User: The target is the flagellar protein FliT from Oceanidesulfovibrio.

Target sequence: MPSADPETLLNHALDVADRELAFLMEGQVDEAAALAEDRAQLIEGAWKAGTLQELKPLREKLVQLQSMQGRLTEEARKLHAQVRDELARSRQESRRHAGYGNSLKTTPSFTRFLSKRG

Starting nanobody, numbered sequentially rather than by an antibody scheme: QVQLVESGGGSVQAGGSLRLSCVASGDTSSILLLGWFRQAPGKEREGVAALFAETGSTYYADSVKGRFTVSLDNAKNTVYLQMNSLKPEDTALYYCAALLAEPDPDSPDENWDYWGQGTQVTVSA

Here is the predicted structure of the unmutated complex.
Amino acid sequence: MPSADPETLLNHALDVADRELAFLMEGQVDEAAALAEDRAQLIEGAWKAGTLQELKPLREKLVQLQSMQGRLTEEARKLHAQVRDELARSRQESRRHAGYGNSLKTTPSFTRFLSKRG
Amino acid sequence: QVQLVESGGGSVQAGGSLRLSCVASGDTSSILLLGWFRQAPGKEREGVAALFAETGSTYYADSVKGRFTVSLDNAKNTVYLQMNSLKPEDTALYYCAALLAEPDPDSPDENWDYWGQGTQVTVSA
């Protein structure tokens, strides 16, 4: 039923957070973002059930949610850093191609004109 | 133990704004959630907003979403409730509350571990 109690909604949010983390660790950003939205809706739904009045029984789940938020943020930060490093390497490769005058007929890396997303 | 002291309440006309403050003191490093509640005469106390102290994640009741903003200044151990576009229905005694990450055997046996004394908000038509 859609009127699940707050504990059920928070348990579901924790399950979603676990799957979200797995996608982030695999670099699957779009899938993780979709799950993050689902998680947010589950938590918001728990508040709509009037839960703020009775959070003491949910203490352990709320601690788990806060801990998982930190892990999700850290994994997202790692992915952001990987993207920055790839962009920096792509810029260096573009400068090398321009400086040598002998470009590969096709290059698997970015060129100085444009990068393509795979 | 944790002590919570609210301030910033008052009277405004509908459409106005107020900013409530709640200063936390004592063993504040163990706070998991800070929340704002309100109670109008003859009604049940209701949750208004909550904030995870460590992450800053926020949650709001539907009746205030988009109009109220909760925030935390860690340097001052102060949680704020910015209330915009106030309506007469927002008239209530507002108080903040704290939920600790670990049970505190000295805390009152209530829904949240610690509560402030409250600050009155009155919104006239």
């Amino acid at each position: 039923m859609p009127s699940a109690d707050p504990e059920t909604l928070l348990n579901h949010a924790l399950d979603v957070a676990d799957r979200e983390l797995a996608f982030l660790m695999e670099g699957q950003v779009d899938e993780a973002a979709a799950l993050a939205e689902d998680r947010a809706q589950l938590i918001e739904g728990a508040w709509k059930a009037g839960t703020l009045q009775e959070l003491k029984p949910l203490r352990e789940k709320l601690v788990q949610l806060q801990s998982m938020q930190g892990r999700l943020t850290e994994e997202a930060r790692k992915l952001h850093a990987q993207v920055r490093d790839e962009l920096a390497r792509s810029r260096q490769e573009s400068r090398r191609h321009a400086g040598y005058g002998n470009s590969l007929k096709t290059t698997p890396s970015f060129t100085r004109f444009l990068s393509k997303r795979g | 133990q944790v002590q919570l002291v609210e301030s910033g309440g008052g009277s405004v006309q509908a459409g106005g704004s107020l900013r409530l403050s709640c200063v936390a003191s004592g063993d504040t490093s163990s706070i998991l959630l800070l929340g704002w509640f309100r109670q109008a005469p003859g009604k049940e106390r209701e949750g208004v907003a909550a904030l995870f102290a460590e992450t800053g994640s926020t949650y709001y009741a539907d009746s205030v979403k988009g109009r109220f903003t909760v925030s935390l200044d860690n340097a001052k151990n102060t949680v704020y409730l910015q209330m915009n576009s106030l309506k007469p229905e927002d008239t209530a005694l507002y108080y903040c509350a704290a939920l600790l990450a670990e049970p505190d055997p000295d805390s009152p046996d209530e829904n949240w571990d610690y509560w402030g004394q409250g600050t009155q908000v009155t919104v006239s038509a």

Advisor: All structures and binding changes here are computed predictions, not lab measurements.

User: How does proline in place of the nanobody's Ala101 change binding?

Advisor: It is predicted to erode binding. Either residue at this CDR3 position only grazes FliT's Arg59 and Val63. Elsewhere, contacts form with target Leu52 and Leu55, but binder Glu54 loses its backbone hydrogen bond to target Gln66. Proline's rigid ring may shift how the loops sit.

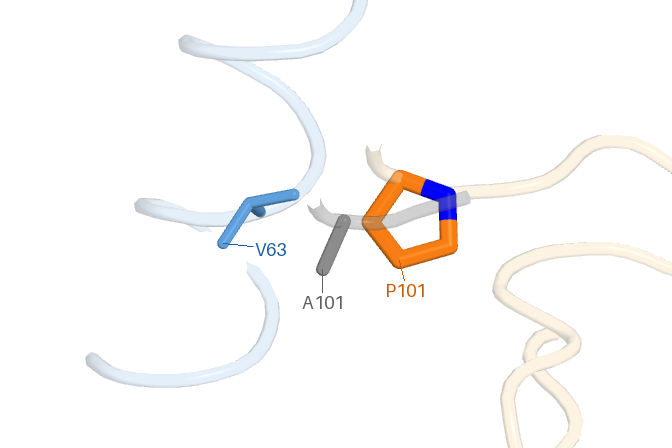
Proline in place of Ala101 near target Val63, with the old side chain gray, the new one orange and target residues blue. Only one of the repeated predictions is pictured each time, with dashes for its possible hydrogen bonds; the description keeps to bonds found in a majority of the models.

User: With lysine in place of Glu54, how does the binder compare with the starting design?

Advisor: It is predicted to bind better and becomes the current lead. In CDR2, lysine gives up glutamate's side-chain hydrogen bond to FliT's Gln66 but keeps the backbone bond and the packing. Binder Thr55 now also rests against Gln66. The contacts alone don't clearly explain the gain.

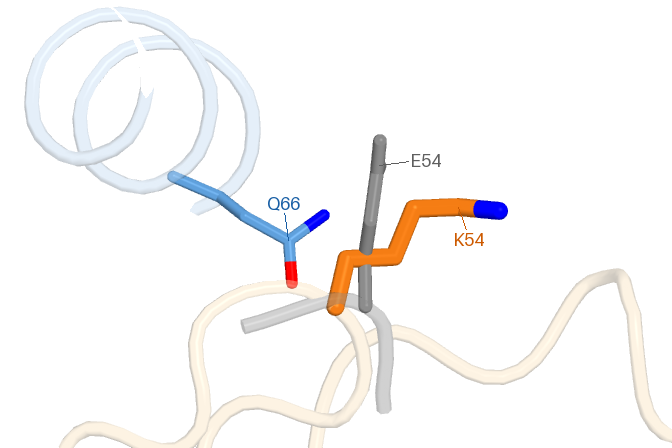
Lysine in place of Glu54, beside target Gln66.

User: What would lysine in place of Leu33 do to the interaction?

Advisor: It would weaken it greatly, by prediction. This CDR1 leucine lies against FliT's Leu62, and with lysine no reliable bound arrangement emerges. A charge is probably poorly tolerated in that hydrophobic spot.

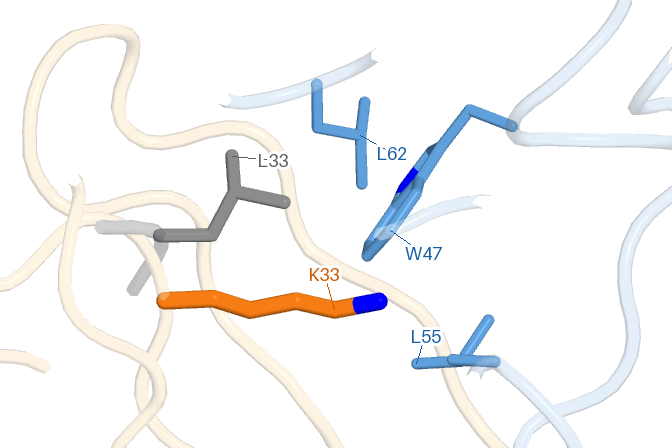
Lysine in place of Leu33, with target Trp47, Leu55 and Leu62.

User: Is glycine in place of Phe52, with glutamate in place of Asp109, beneficial, detrimental or neutral?

Advisor: Detrimental, in the prediction. The CDR2 phenylalanine covers FliT's Leu62, Gln66 and Gln69, whereas glycine makes no lasting contact, and hydrogen bonds from nearby binder residues to both glutamines disappear. Position 109 in CDR3 only brushes target Lys56 either way. Losing the ring is the likelier cause, though this step doesn't isolate it.

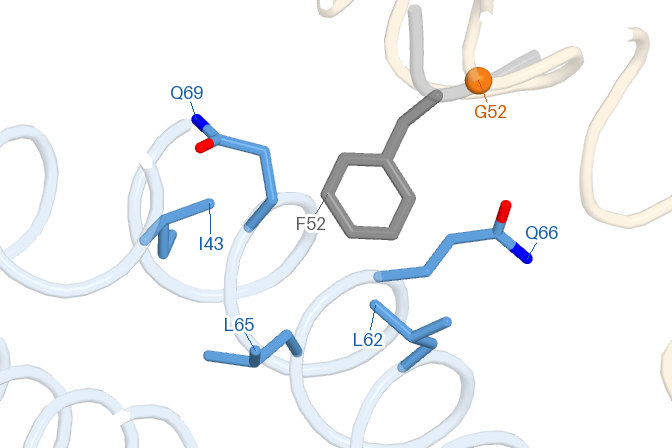
Glycine in place of Phe52, with target Ile43, Leu62, Gln66 and Gln69.

User: Does leucine in place of Tyr59, with glutamate in place of Ala101, weaken or strengthen the grip?

Advisor: It strengthens the predicted grip, and both mutations join the current lead. In CDR2, leucine keeps tyrosine's packing on FliT's Ile43, Glu44 and Trp47, while giving up a hydrogen bond to Gln69. Glutamate reaches further than alanine, lying against target Val63 and hydrogen bonding to Gln66. Either mutation could be responsible.

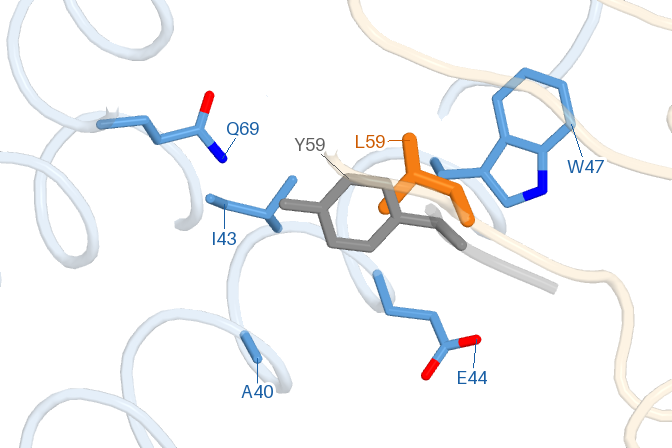
Leucine in place of Tyr59, with target Ile43, Glu44, Trp47 and Gln69.

User: Would you keep or drop threonine in place of Asp109?

Advisor: Either way; predicted binding hardly shifts, so the current lead keeps aspartate. It only skims FliT's Lys56, and threonine has no steady contact, so there seems little to lose here.

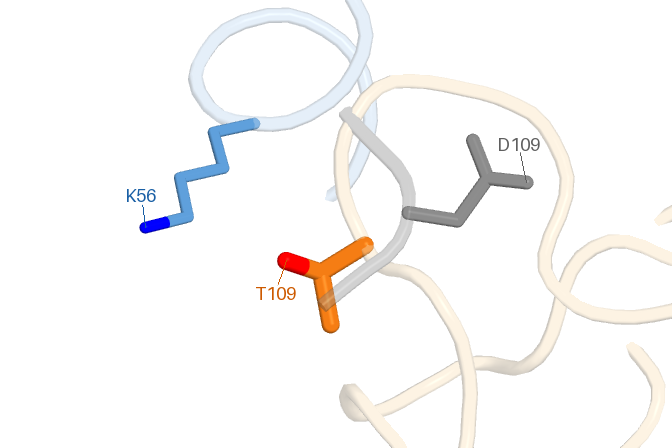
Threonine in place of Asp109, near target Lys56.

User: How do leucine in place of Glu101 and serine in place of Asn111 change binding?

Advisor: They leave predicted binding about as is, and neither is carried forward. Leucine still touches FliT's Val63 but cannot hydrogen bond to Gln66. Further along CDR3, serine trades asparagine's contacts with target Leu52 and Gln53 for a backbone hydrogen bond to Lys56. Glutamate's bond may be dispensable, or the changes may offset each other.

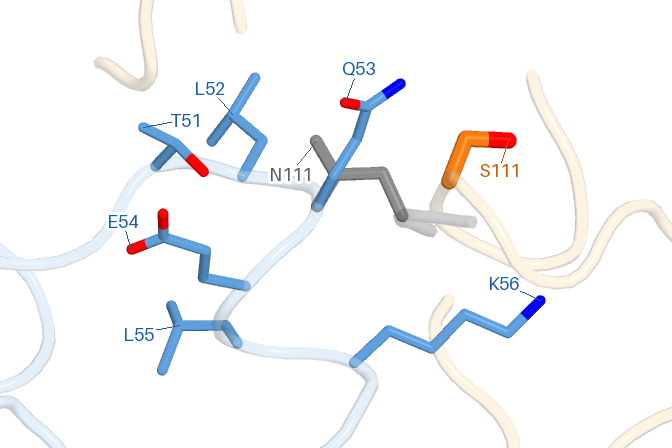
Serine in place of Asn111, beside the target stretch from Thr51 to Lys56.

User: With serine in place of both Thr55 and Asp109, how does the binder compare with the current lead?

Advisor: It is expected to bind comparably, so the lead stands. Binder Ser55 hydrogen bonds to FliT's Gln66 and Gln69, where threonine packed, and Ser109 makes a backbone bond to target Lys56. Binder Ala53 gains a backbone bond to Gln66 as Glu101 loses its bond there. These exchanges of polar contacts apparently add little.

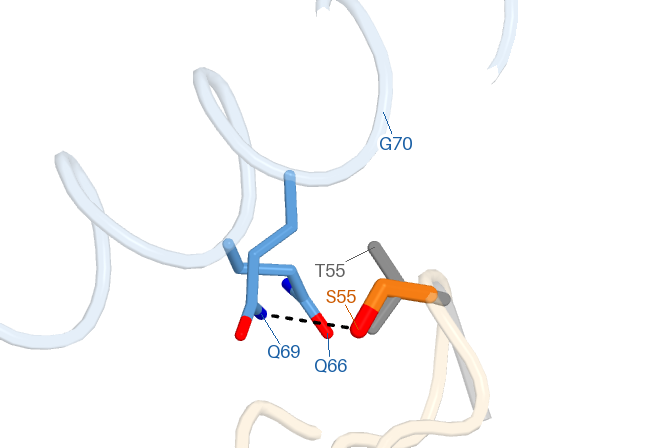
Serine in place of Thr55, with target Gln66, Gln69 and Gly70.

User: What would aspartate in place of Leu99 and lysine in place of Asp113 do to the interaction?

Advisor: They would weaken it severely in the prediction, leaving no dependable pose. Both sit in CDR3. Asp113 forms salt bridges with FliT's Lys56 and Arg59, which lysine would probably repel. Leu99 lightly touches those residues and target Leu55 and Leu62, hydrophobic neighbors that may not suit aspartate. The two effects can't be separated.

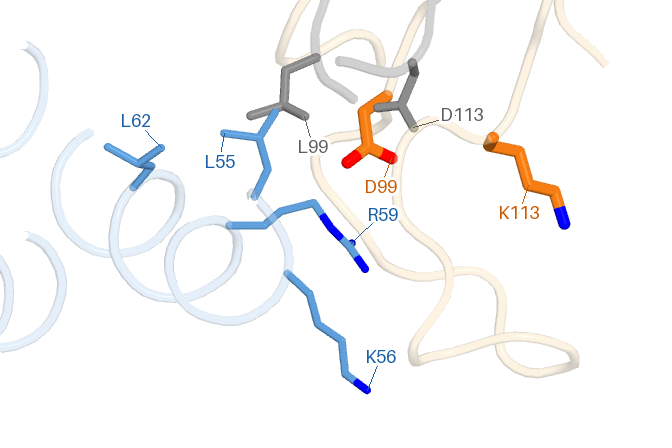
Aspartate in place of Leu99 and lysine in place of Asp113, with target Leu55, Lys56, Arg59 and Leu62.

User: Which label fits valine in place of Ala50 with serine in place of Leu99: beneficial, detrimental or neutral?

Advisor: Strongly detrimental, as modelled. In CDR2, valine keeps alanine's contact with FliT's Trp47 and adds Leu52, while serine hydrogen bonds to target Arg59. Other CDR3 hydrogen bonds appear too, but binder Phe37 comes off target Trp47, and binder Phe52 off Gln66. Valine may crowd the interface, or serine may leave a hydrophobic gap.

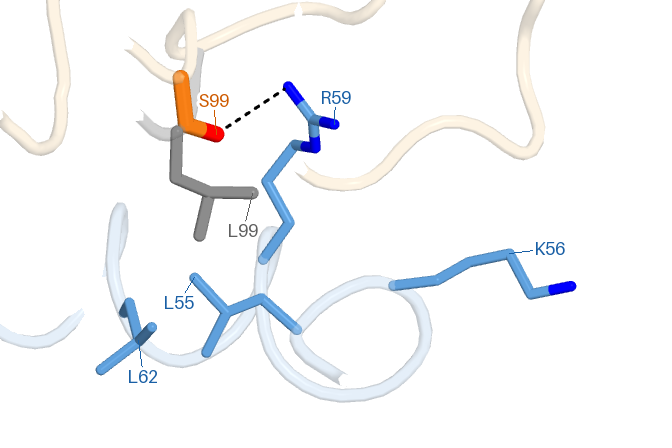
Serine in place of Leu99, with target Leu55, Lys56, Arg59 and Leu62.

User: Do tyrosine in place of Glu110 and glutamine in place of Trp112 loosen or tighten the grip?

Advisor: They tighten the predicted grip, and both enter the current lead. In CDR3, glutamate only grazed FliT's Lys56, whereas tyrosine lies against Arg59 and makes a backbone hydrogen bond to it. Glutamine surrenders tryptophan's packing on target Trp47 and Leu55. Binder Leu99 now presses on Arg59 and Asn111 bonds to Lys56, though Asp113 loses its salt bridge to Arg59. The loop seems to resettle favorably, but neither mutation can take sole credit.

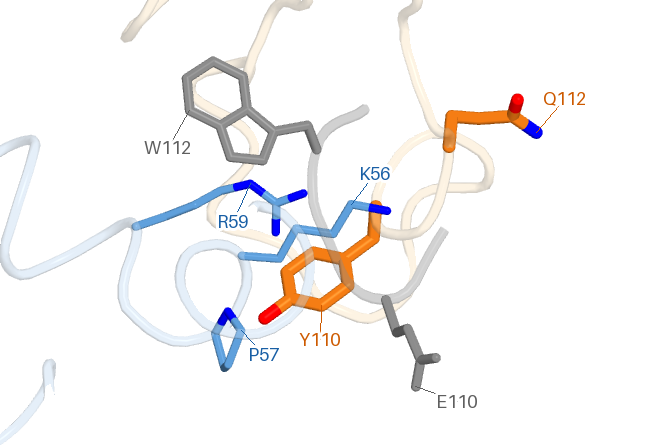
Tyrosine in place of Glu110 and glutamine in place of Trp112, with the old binder overlaid on the new pose by target Lys56, Pro57 and Arg59.

User: Would you keep or drop asparagine in place of Leu32 with glycine in place of Phe52?

Advisor: Drop them; predicted binding suffers badly. Leu32 in CDR1 rests on FliT's Leu62 and Val63, and binder Phe52 on Ile43, Leu62 and Gln66. Neither replacement holds a contact, and the nanobody sits differently, probably because hydrophobic anchoring is lost.

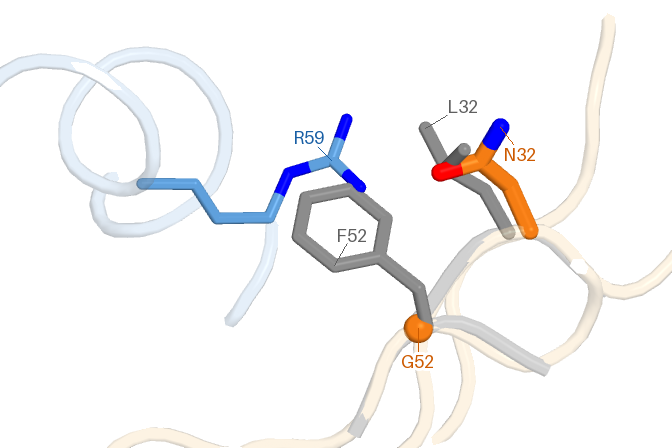
Asparagine in place of Leu32 and glycine in place of Phe52, with the old binder overlaid on the new pose and target Arg59 shown.

User: How do glycine in place of Lys54 and tyrosine in place of Leu59 change binding?

Advisor: They are predicted to erode it sharply. Glycine keeps the backbone bond to FliT's Gln66 but loses the packing. Tyrosine still meets target Ile43 and Glu44 but touches Ala40 instead of Trp47. Other binder residues pick up Trp47, while binder Phe52 leaves Ile43, suggesting a less snug fit.

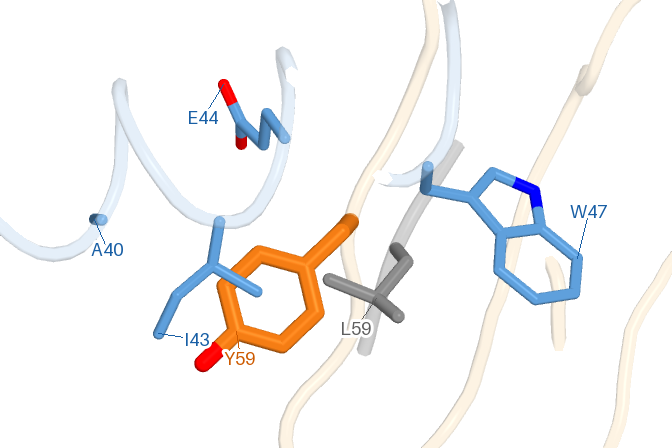
Tyrosine in place of Leu59, with target Ala40, Ile43, Glu44 and Trp47.

User: With only glycine in place of Lys54, how does the binder compare with the current lead?

Advisor: It is predicted to bind worse. The backbone bond to FliT's Gln66 survives, so lost packing or added flexibility is the likely cost. The drop is smaller than in the previous step, implying that leucine suits binder position 59 better than tyrosine.

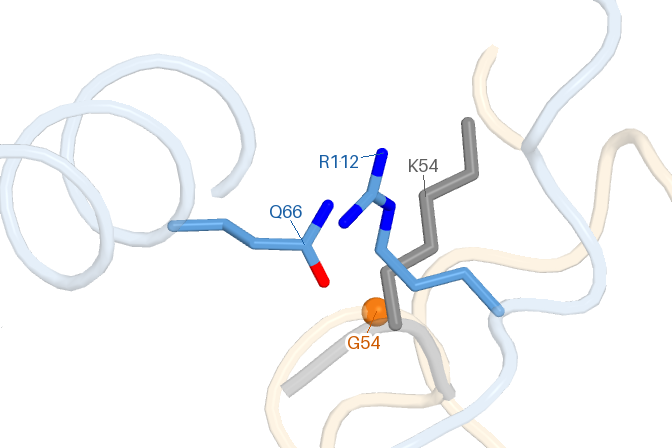
Glycine in place of Lys54, with the old binder overlaid on the new pose and target Gln66 and Arg112 shown.

User: What would tryptophan in place of both Leu100 and Asn111 do to the interaction?

Advisor: It would weaken it greatly, by prediction. The backbone hydrogen bonds from Leu100 to FliT's Arg59 and from Asn111 to its Lys56 vanish. Binder Trp100 finds no stable contact, while Trp111 lies on target Arg59, Glu60 and Val63. Binder Asp113 regains its bridge to Arg59, but Lys54 loses its bond to target Gln66. The bulky rings probably displace CDR3.

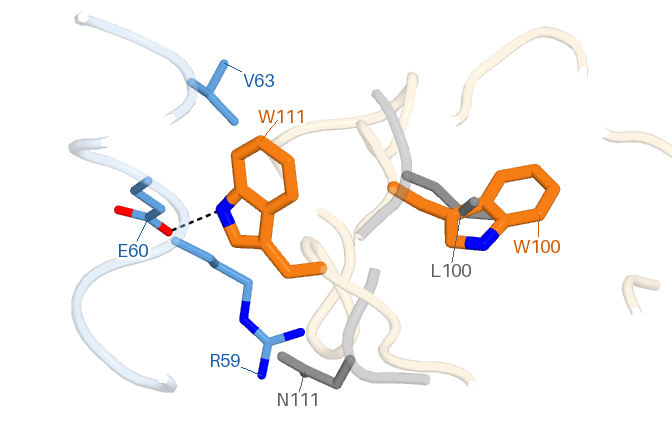
Tryptophan in place of Asn111 and Leu100, with target Arg59, Glu60 and Val63.

User: Which design is best overall, and what does this target want?

Advisor: The best carries Lys54, Leu59, Glu101, Tyr110 and Gln112. It is predicted to bind far better than the start, with a confidently modelled interface.

Final sequence: QVQLVESGGGSVQAGGSLRLSCVASGDTSSILLLGWFRQAPGKEREGVAALFAKTGSTLYADSVKGRFTVSLDNAKNTVYLQMNSLKPEDTALYYCAALLEEPDPDSPDYNQDYWGQGTQVTVSA

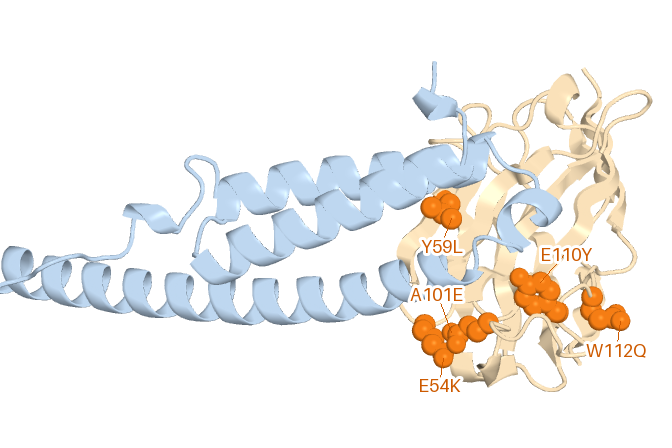
The whole final complex, with the target pale blue, the binder pale orange and side chains that differ from the start as orange spheres.

The predictions favor hydrophobic cover for FliT's helices: binder Leu32, Leu33 and Phe52 around target Leu62, and binder Leu59, Phe37 and a small Ala50 at target Trp47. At binder position 54 they prefer lysine, packing on target Gln66, to glutamate or glycine. Around target Lys56 and Arg59 they favor nonpolar Leu99, aromatic Tyr110, acidic Asp113 and backbone hydrogen bonds from Leu100 and Asn111, though much of this rests on paired mutations. Binder Asp62 and Lys65 supply complementary charges to target Lys48 and Glu44.

Binder positions 55 and 109 appear tolerant of small polar residues, and 101 of glutamate or leucine. The predictions disfavor polar replacements for the leucines at 32, 33 and 99, glycine at 52, proline at 101, a positive charge at 113, and tryptophans together at 100 and 111.